A site built from short strands and their flanking loops asks a binder to cover nonpolar side chains while still satisfying the charged groups and exposed backbone that lie among them. Here that surface belongs to a knottin scorpion toxin-like domain-containing protein from Triticinae, possibly one domain of the full protein, and the binder is a nanobody (VHH). Structures are modeled, not measured, and every verdict on binding is a prediction drawn from the modeled interface.

Target sequence: MESKAILLCLMLILQLGNSIHVEQCRQEASFTSPNCTKATCQSACQKSWGDDVLHVVCRITGITLETCYCIVCA

Starting nanobody: QVQLVESGGGLVQPGGSLRLSCAASGIISDYSLIGWYRQAPGKQRELVARSKEGAPPKYADSVKGRFTISRDNDKSTVYLQMNSLKPEDTAVYYCNIITFDEEEFEIYYSWGQGTQVTVSS

Here is the predicted structure of the unmutated complex.
Amino acid sequence: MESKAILLCLMLILQLGNSIHVEQCRQEASFTSPNCTKATCQSACQKSWGDDVLHVVCRITGITLETCYCIVCA
Amino acid sequence: QVQLVESGGGLVQPGGSLRLSCAASGIISDYSLIGWYRQAPGKQRELVARSKEGAPPKYADSVKGRFTISRDNDKSTVYLQMNSLKPEDTAVYYCNIITFDEEEFEIYYSWGQGTQVTVSS
């Protein structure tokens, strides 16, 4: 159990670290406004998520209201 | 969502080259995240190369300087150029595309079925 068990644990930790390289993407709501534009949405998403931003979109979510969504992958 | 089919794998001697292609059934948007992964027998799938518009590609340390990821959106195709191949590059290679569909408001993950690369004397 001694040396072999420790070596086995280290190998499992290294394997788990490798599997986390698959990108995970999600949608994040940023702000809601009567005037959501690509420019304002991009700016807000970049401020929050930096280089993790894949795409931004303004979507109608209420009467005369739009929500900026950040598509974020890390 | 797109369907992906890899091709271009095969048997090659050490030091040789192969070019893998990944044909997509639909349009690859400019903001799609494209990647190549590989899996050797008995091992976990690992990242080989990843590309996003507007950023330099990322590569696994073991392939830097030897492999190049690219895409041709007009042909809906992603490529992996593999040079100076080594026996440890032997694996099934998988293409992956992550995209956001604005009409469905959904994120889609697409994987191909894989293409075998074998580097052996």
């Amino acid at each position: 159990m001694e040396s072999k068990a420790i070596l086995l644990c280290l190998m499992l930790i290294l394997q788990l670290g490798n599997s986390i390289h698959v990108e995970q993407c999600r949608q994040e709501a940023s702000f809601t406004s009567p005037n959501c534009t690509k420019a304002t949405c991009q700016s807000a998403c970049q401020k929050s998520w930096g280089d993790d931003v894949l795409h931004v979109v303004c979507r109608i979510t209420g009467i005369t209201l739009e929500t900026c969504y950040c598509i974020v992958c890390a | 969502q797109v369907q992906l089919v890899e091709s271009g794998g095969g048997l090659v001697q050490p030091g040789g080259s192969l070019r893998l292609s990944c044909a997509a059934s639909g349009i690859i948007s400019d903001y799609s995240l494209i990647g190549w992964y590989r899996q050797a027998p008995g091992k976990q799938r690992e990242l080989v190369a990843r590309s996003k518009e507007g950023a330099p590609p990322k590569y696994a340390d073991s392939v830097k300087g030897r492999f190049t990821i690219s895409r041709d959106n007009d042909k809906s195709t992603v490529y992996l150029q593999m040079n100076s191949l080594k026996p440890e590059d032997t694996a099934v290679y998988y293409c992956n595309i992550i995209t956001f569909d604005e009409e469905e408001f959904e994120i889609y993950y697409s994987w191909g079925q894989g293409t075998q690369v074998t580097v052996s004397s």

Target residues are always identified as such; all others belong to the nanobody. In the starting model, CDR3 lies across the target's strands, CDR1 touches target E23, H55 and C73, CDR2 supplies a salt bridge to target E23, and framework residues Y37 and W111 meet target V22. Each candidate is made from, and compared with, the baseline, meaning the best design so far.

## Candidate 1: positions 33, 98 and 100

Mutating L to V at position 33, I to V at position 98 and F to M at position 100 is strongly disfavored by the calculation. In the baseline, L33 in CDR1 rests against target E23 and C73. In CDR3, I98 meets target C25, and F100 covers target Q27, H55, V57 and I71. The candidate has no reliable binding geometry, perhaps because shorter or more flexible side chains fill this surface poorly.

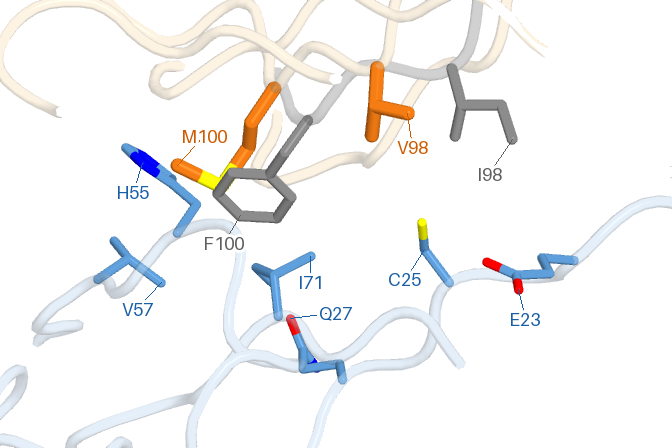
F to M at position 100 and I to V at position 98 near target C25, H55 and I71, with old side chains gray, new ones orange and target residues blue. Each close-up shows one of several predicted models, with close polar atoms joined by dashes; the text counts only contacts that most of the models share.

## Candidate 2: positions 50 and 105

The calculation strongly disfavors R to G at position 50 with F to H at position 105. Glycine removes the CDR2 salt bridge to target E23, while histidine puts a smaller, more polar ring where F105 in CDR3 lies against target Q27, V57, R59 and Y69. Either could explain why the complex cannot be modeled with confidence.

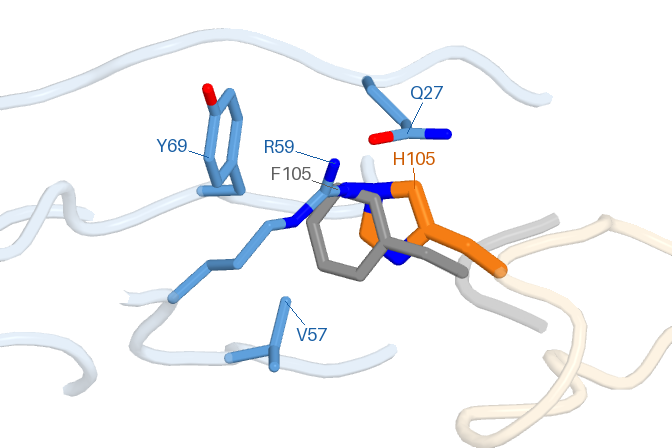
F to H at position 105, beside target Q27, V57, R59 and Y69.

## Candidate 3: positions 98 and 105

I to R at position 98, paired with F to R at position 105, is heavily disfavored. Long cations replace the nonpolar groups that meet target C25 and the patch around target V57, and no dependable arrangement emerges. Charge burial and repulsion from target R59 are plausible costs.

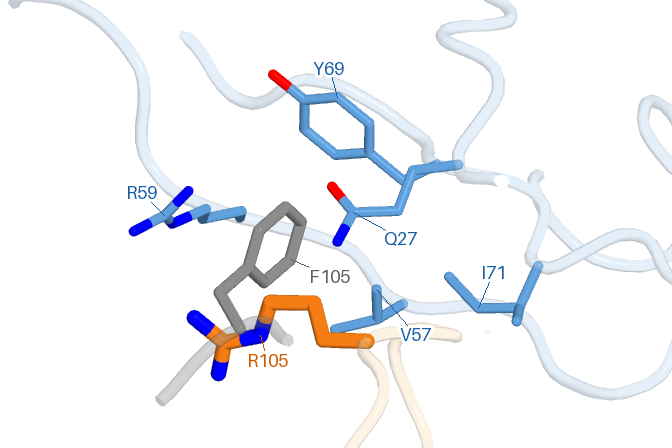
F to R at position 105, overlaid on the baseline pose near target Q27, V57, R59, Y69 and I71.

## Candidate 4: positions 98 and 105

Combining I to R at position 98 with F to Y at position 105 is also strongly disfavored. Tyrosine preserves a ring for the patch around target Y69, yet the binder's placement remains uncertain. Suspicion falls on R98, shared with the previous candidate, although neither mutation is tested alone.

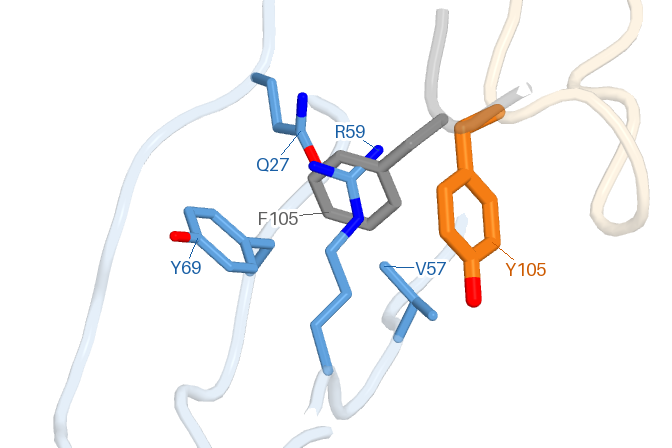
F to Y at position 105, with target Q27, V57, R59 and Y69.

## Candidate 5: positions 50 and 98

R to G at position 50 and I to L at position 98 are together disfavored by a wide margin. Leucine keeps the nonpolar character of the residue facing target C25 but changes its branching, and glycine again deprives target E23 of its counter-charge. With no trustworthy model of the complex, the two effects cannot be separated.

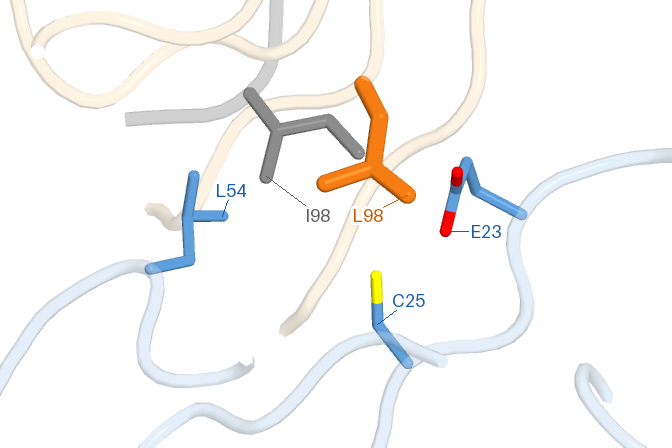
I to L at position 98, near target E23, C25 and L54.

## Candidate 6: positions 50 and 100

The calculation disfavors R to T at position 50 with F to W at position 100. T50 only grazes target E23, leaving no salt bridge. W100 keeps the contacts of F100 and adds a hydrogen bond to target Q27, while Y37 gains one to the backbone of target E23. However, E102 leaves target H55 and I107 leaves target I71, suggesting that the larger ring may disturb its neighbors.

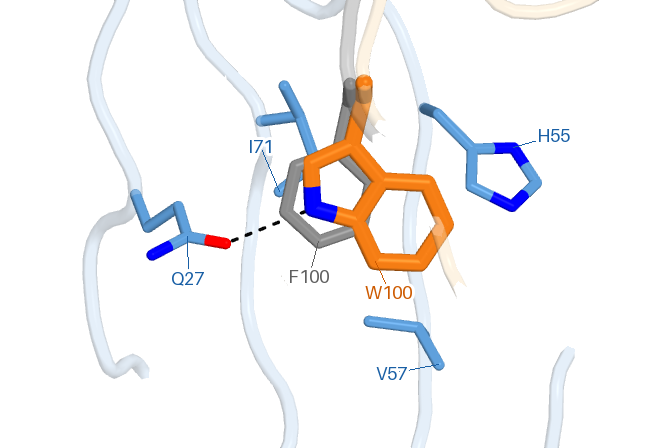
F to W at position 100, among target Q27, H55, V57 and I71.

## Candidate 7: positions 32, 102 and 105

S to D at position 32, E to R at position 102 and F to R at position 105 form a strongly disfavored set. S32 only brushes target L54 in the baseline, but E102 hydrogen-bonds to target H55 and F105 covers the adjoining strand surface. No reliable complex is predicted, possibly because a more positive CDR3 suits the surroundings of target R59 poorly.

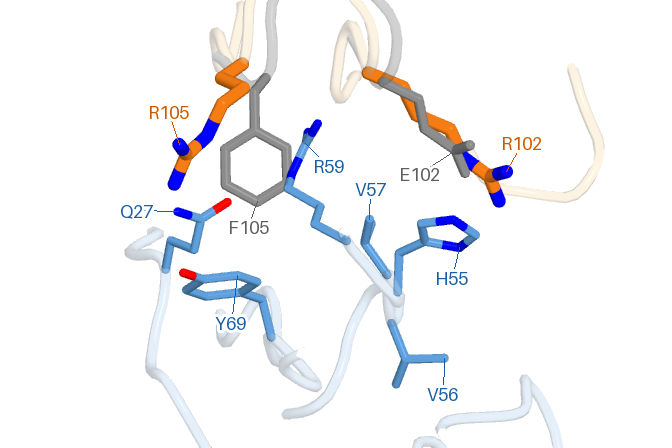
F to R at position 105 and E to R at position 102, near target H55, V57, R59 and Y69.

## Candidate 8: positions 33 and 109

With L to F at position 33 and Y to K at position 109, the design is disfavored. F33 keeps target C73 but trades target E23 for D52 and L54. The hydrogen bond from position 109 in CDR3 moves along the target backbone from C25 to E23. Y37 and R50 gain polar contacts, which apparently fail to offset the hydrogen bonds lost between K52 and target D51 and between the F105 backbone and target Q27.

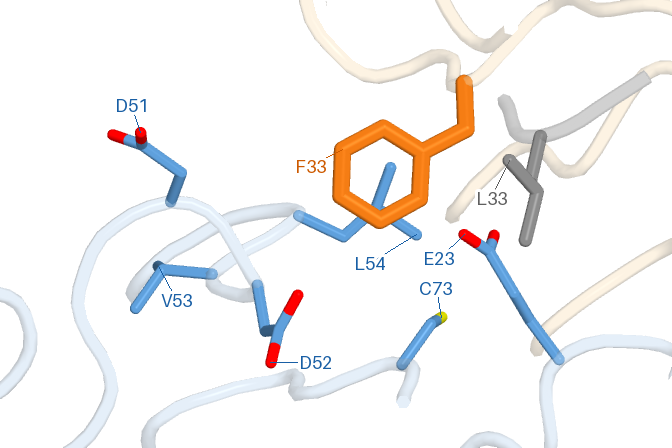
L to F at position 33, with target E23, D52, L54 and C73.

## Candidate 9: positions 31, 33 and 98

Introducing Y to N at position 31, L to H at position 33 and I to F at position 98 is disfavored by the calculation. N31 still touches target H55, H33 hydrogen-bonds to that residue, and F98 spreads over target E23, C25, L54 and C73. The binder shifts, however, loosening R50 from target E23, F100 from target Q27 and E102 from target H55. Local gains seem to come at the expense of the wider fit.

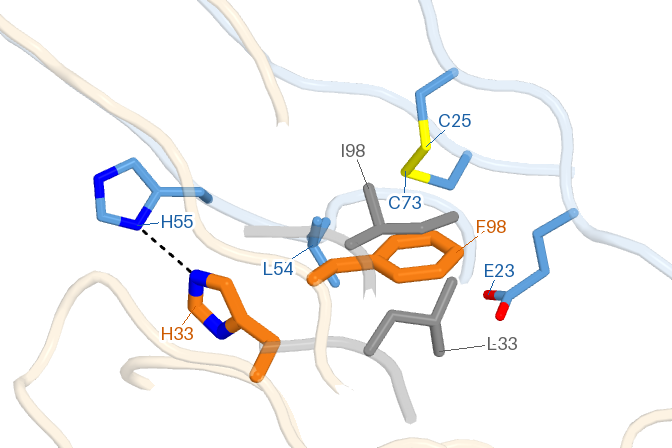
I to F at position 98 and L to H at position 33, near target E23, C25, L54, H55 and C73.

## Candidate 10: positions 98, 100 and 107

I to T at position 98, F to H at position 100 and I to A at position 107 are sharply disfavored as a group. Baseline I107 spans target C25, R26, Q27 and I71, overlapping the surface covered by I98 and F100. Making all three smaller or more polar probably erodes the hydrophobic center of CDR3, and no convincing placement is found.

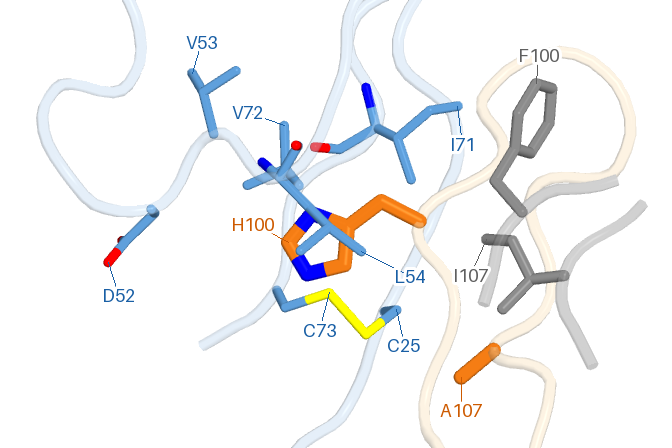
F to H at position 100 and I to A at position 107, overlaid on the baseline pose with target C25, L54, I71 and C73.

## Candidate 11: positions 31, 33 and 50

Y to I at position 31, L to R at position 33 and R to P at position 50 leave the prediction essentially unchanged. I31 retains the contact with target H55. P50 makes no lasting contact, but R33 takes over the salt bridge to target E23 while still touching target C73. Despite some lost packing at K52, F100 and F105, this suggests that the counter-charge can come from either loop. The starting design remains the baseline.

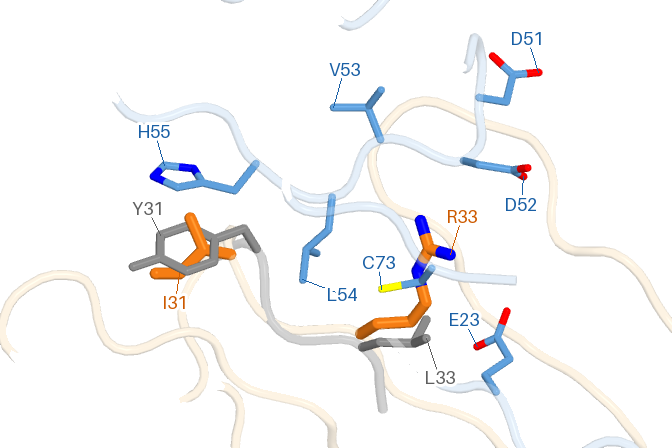
L to R at position 33 and Y to I at position 31, beside target E23, L54, H55 and C73.

## Candidate 12: positions 31 and 105

Y to P at position 31 with F to W at position 105 is strongly favored by the calculation, and both mutations enter the baseline. P31 reaches target L54 as well as H55. W105 keeps the backbone hydrogen bond to target Q27 and the same neighbors as F105. Elsewhere, Y37 bonds to the backbone of target E23, E102 meets target V57 and Y109 meets target Q24, while F100 releases target Q27 and V57 and E102 loses its bond to target H55. Proline may stiffen CDR1 and the indole may cover its patch more fully, but their contributions are not isolated.

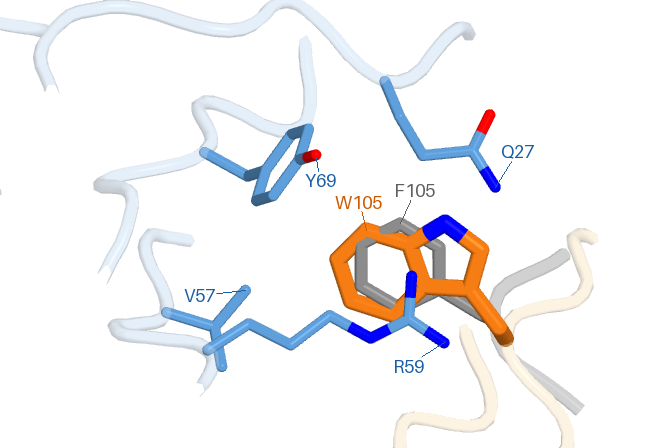
F to W at position 105, against target Q27, V57, R59 and Y69.

## Candidate 13: positions 52, 99 and 105

For K to I at position 52, T to Q at position 99 and W to F at position 105, the calculation is roughly neutral, so the baseline stands. I52 keeps target L54 but gives up lysine's hydrogen bonds to the backbone of target D51 and V53. Position 99 has no persistent contact before or after, and F105 keeps the contacts of W105 except target V57. Either tryptophan is not essential to the preceding gain, or another mutation compensates.

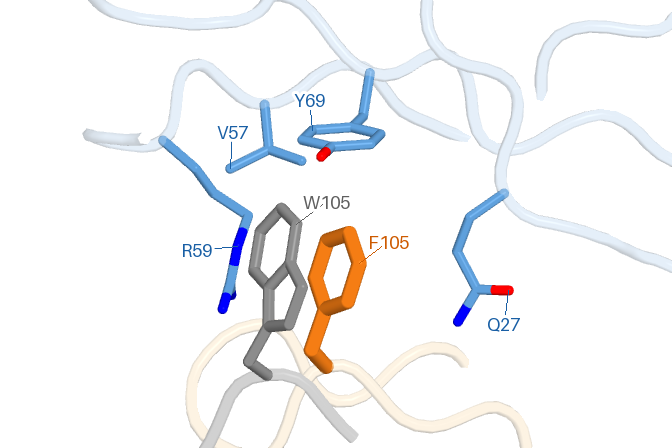
W to F at position 105, near target Q27, V57, R59 and Y69.

## Candidate 14: positions 102, 105 and 109

Mutating E to V at position 102, W to I at position 105 and Y to N at position 109 is heavily disfavored. In the baseline, E102 touches target V57 beside W105, and Y109 lies against target Q24 while bonding to the backbone of target C25. The binding geometry becomes uncertain, plausibly because the smaller replacements lack the area and reach of the rings.

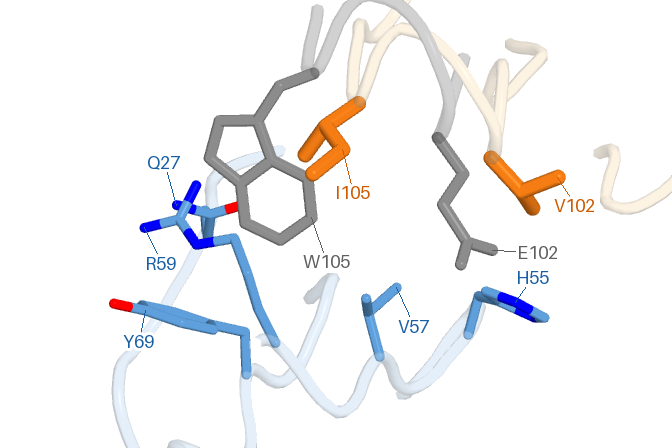
W to I at position 105 and E to V at position 102, with target Q27, H55, V57, R59 and Y69.

## Candidate 15: positions 33, 100 and 109

L to M at position 33, F to R at position 100 and Y to I at position 109 give a strongly disfavored design. Methionine is a mild change beside target E23 and C73, but arginine brings charge to where F100 meets target H55 and I71, and isoleucine cannot make tyrosine's hydrogen bond. The latter two are the likelier liabilities, though no dependable structure is available to check this.

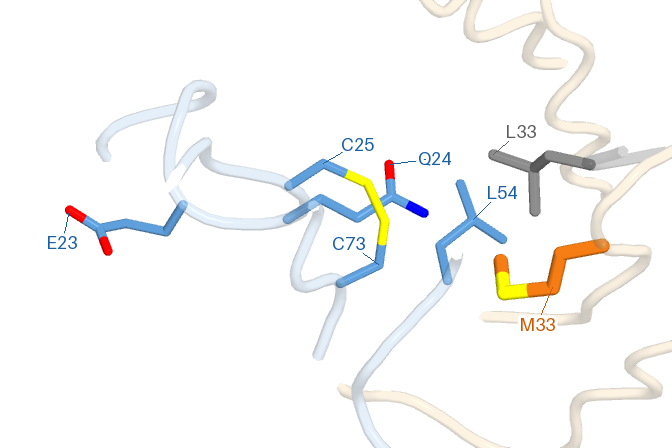
L to M at position 33, near target E23, C25, L54 and C73.

## Candidate 16: positions 32 and 33

S to K at position 32 with L to H at position 33 is disfavored by the calculation. Like serine, K32 scarcely reaches target L54. H33 keeps leucine's contacts, adds target L54 and hydrogen-bonds to target E23, and CDR3 gains hydrogen bonds too. Yet P31 loses target L54 and H55, and K52 loses target L54, so the added polar contacts may be worth less than the lost packing.

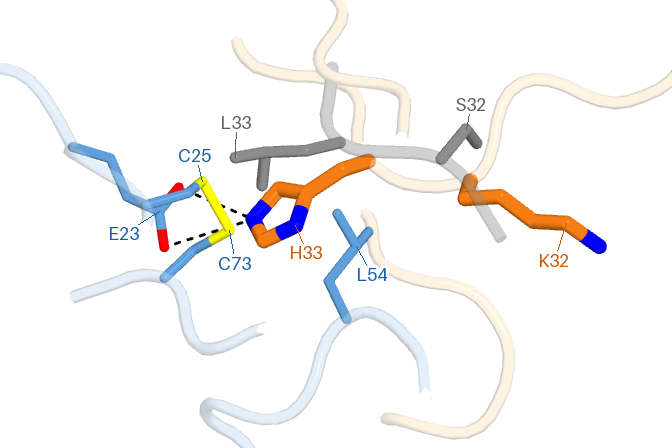
L to H at position 33 and S to K at position 32, beside target E23, C25, L54 and C73.

## Candidate 17: positions 28, 52 and 58

I to T at position 28, K to I at position 52 and K to R at position 58 are favored together, and all are carried forward. Position 28 has no stable contact in either form. I52 exchanges hydrogen bonds to the target backbone for close contact with target D52, V53 and L54. Whereas K58 only skims target D51, R58 forms a salt bridge with target D52. R50 also bonds to the backbone of target D51, and L47 meets target H21 and E23. Because I52 also appears in a neutral candidate, any benefit from it may depend on its partners.

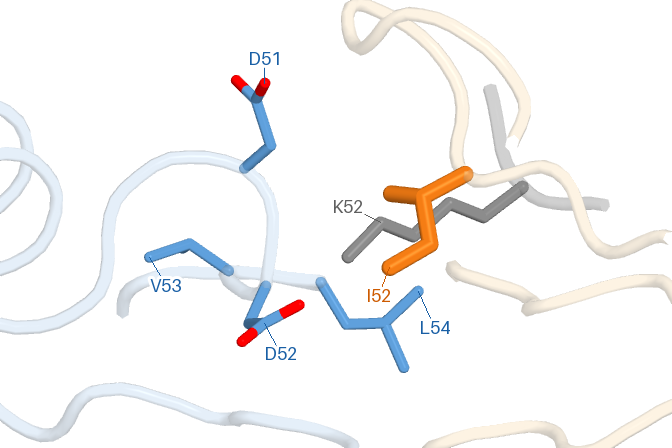
K to I at position 52, with target D51, D52, V53 and L54.

Candidate 17 is the best design overall. It carries T28, P31, I52, R58 and W105, has a confidently modeled interface, and is strongly favored over the start by the calculation.

Final nanobody: QVQLVESGGGLVQPGGSLRLSCAASGITSDPSLIGWYRQAPGKQRELVARSIEGAPPRYADSVKGRFTISRDNDKSTVYLQMNSLKPEDTAVYYCNIITFDEEEWEIYYSWGQGTQVTVSS

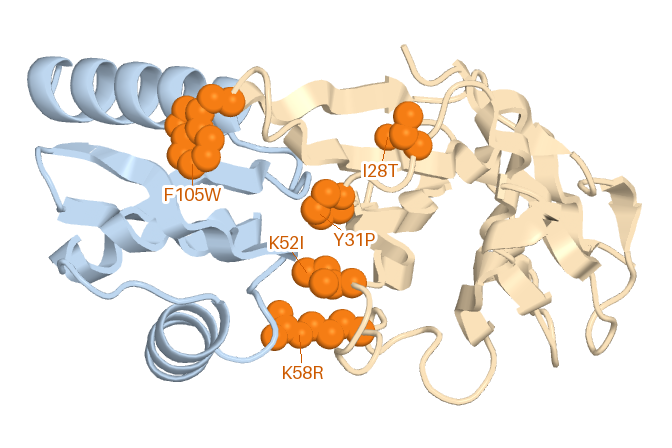
The final complex, with the target pale blue, the binder pale orange and side chains that differ from the start as orange spheres.

Against this target, the predictions favor a largely nonpolar CDR3 face over the strands: aliphatic I98 and I107 around target C25, F100 on target H55 and I71, and W or F at position 105 over target Q27, V57, R59 and Y69. Y37 and Y109 add hydrogen bonds to the target backbone. Nonpolar P31 and I52 suit the region around target L54, as L33 suits target C73. Positive charge is favored where it meets an acid, with R50 reaching target E23 and D52 and R58 reaching target D52; R33 appears able to stand in at target E23.

The predictions disfavor combinations that put arginine into the nonpolar CDR3 face, shrink its side chains or leave target E23 without a counter-charge. Candidates with a ring at position 33 are also disfavored despite their new contacts, so a local gain should be weighed against what it displaces. All of these preferences are inferred from mutations made in groups.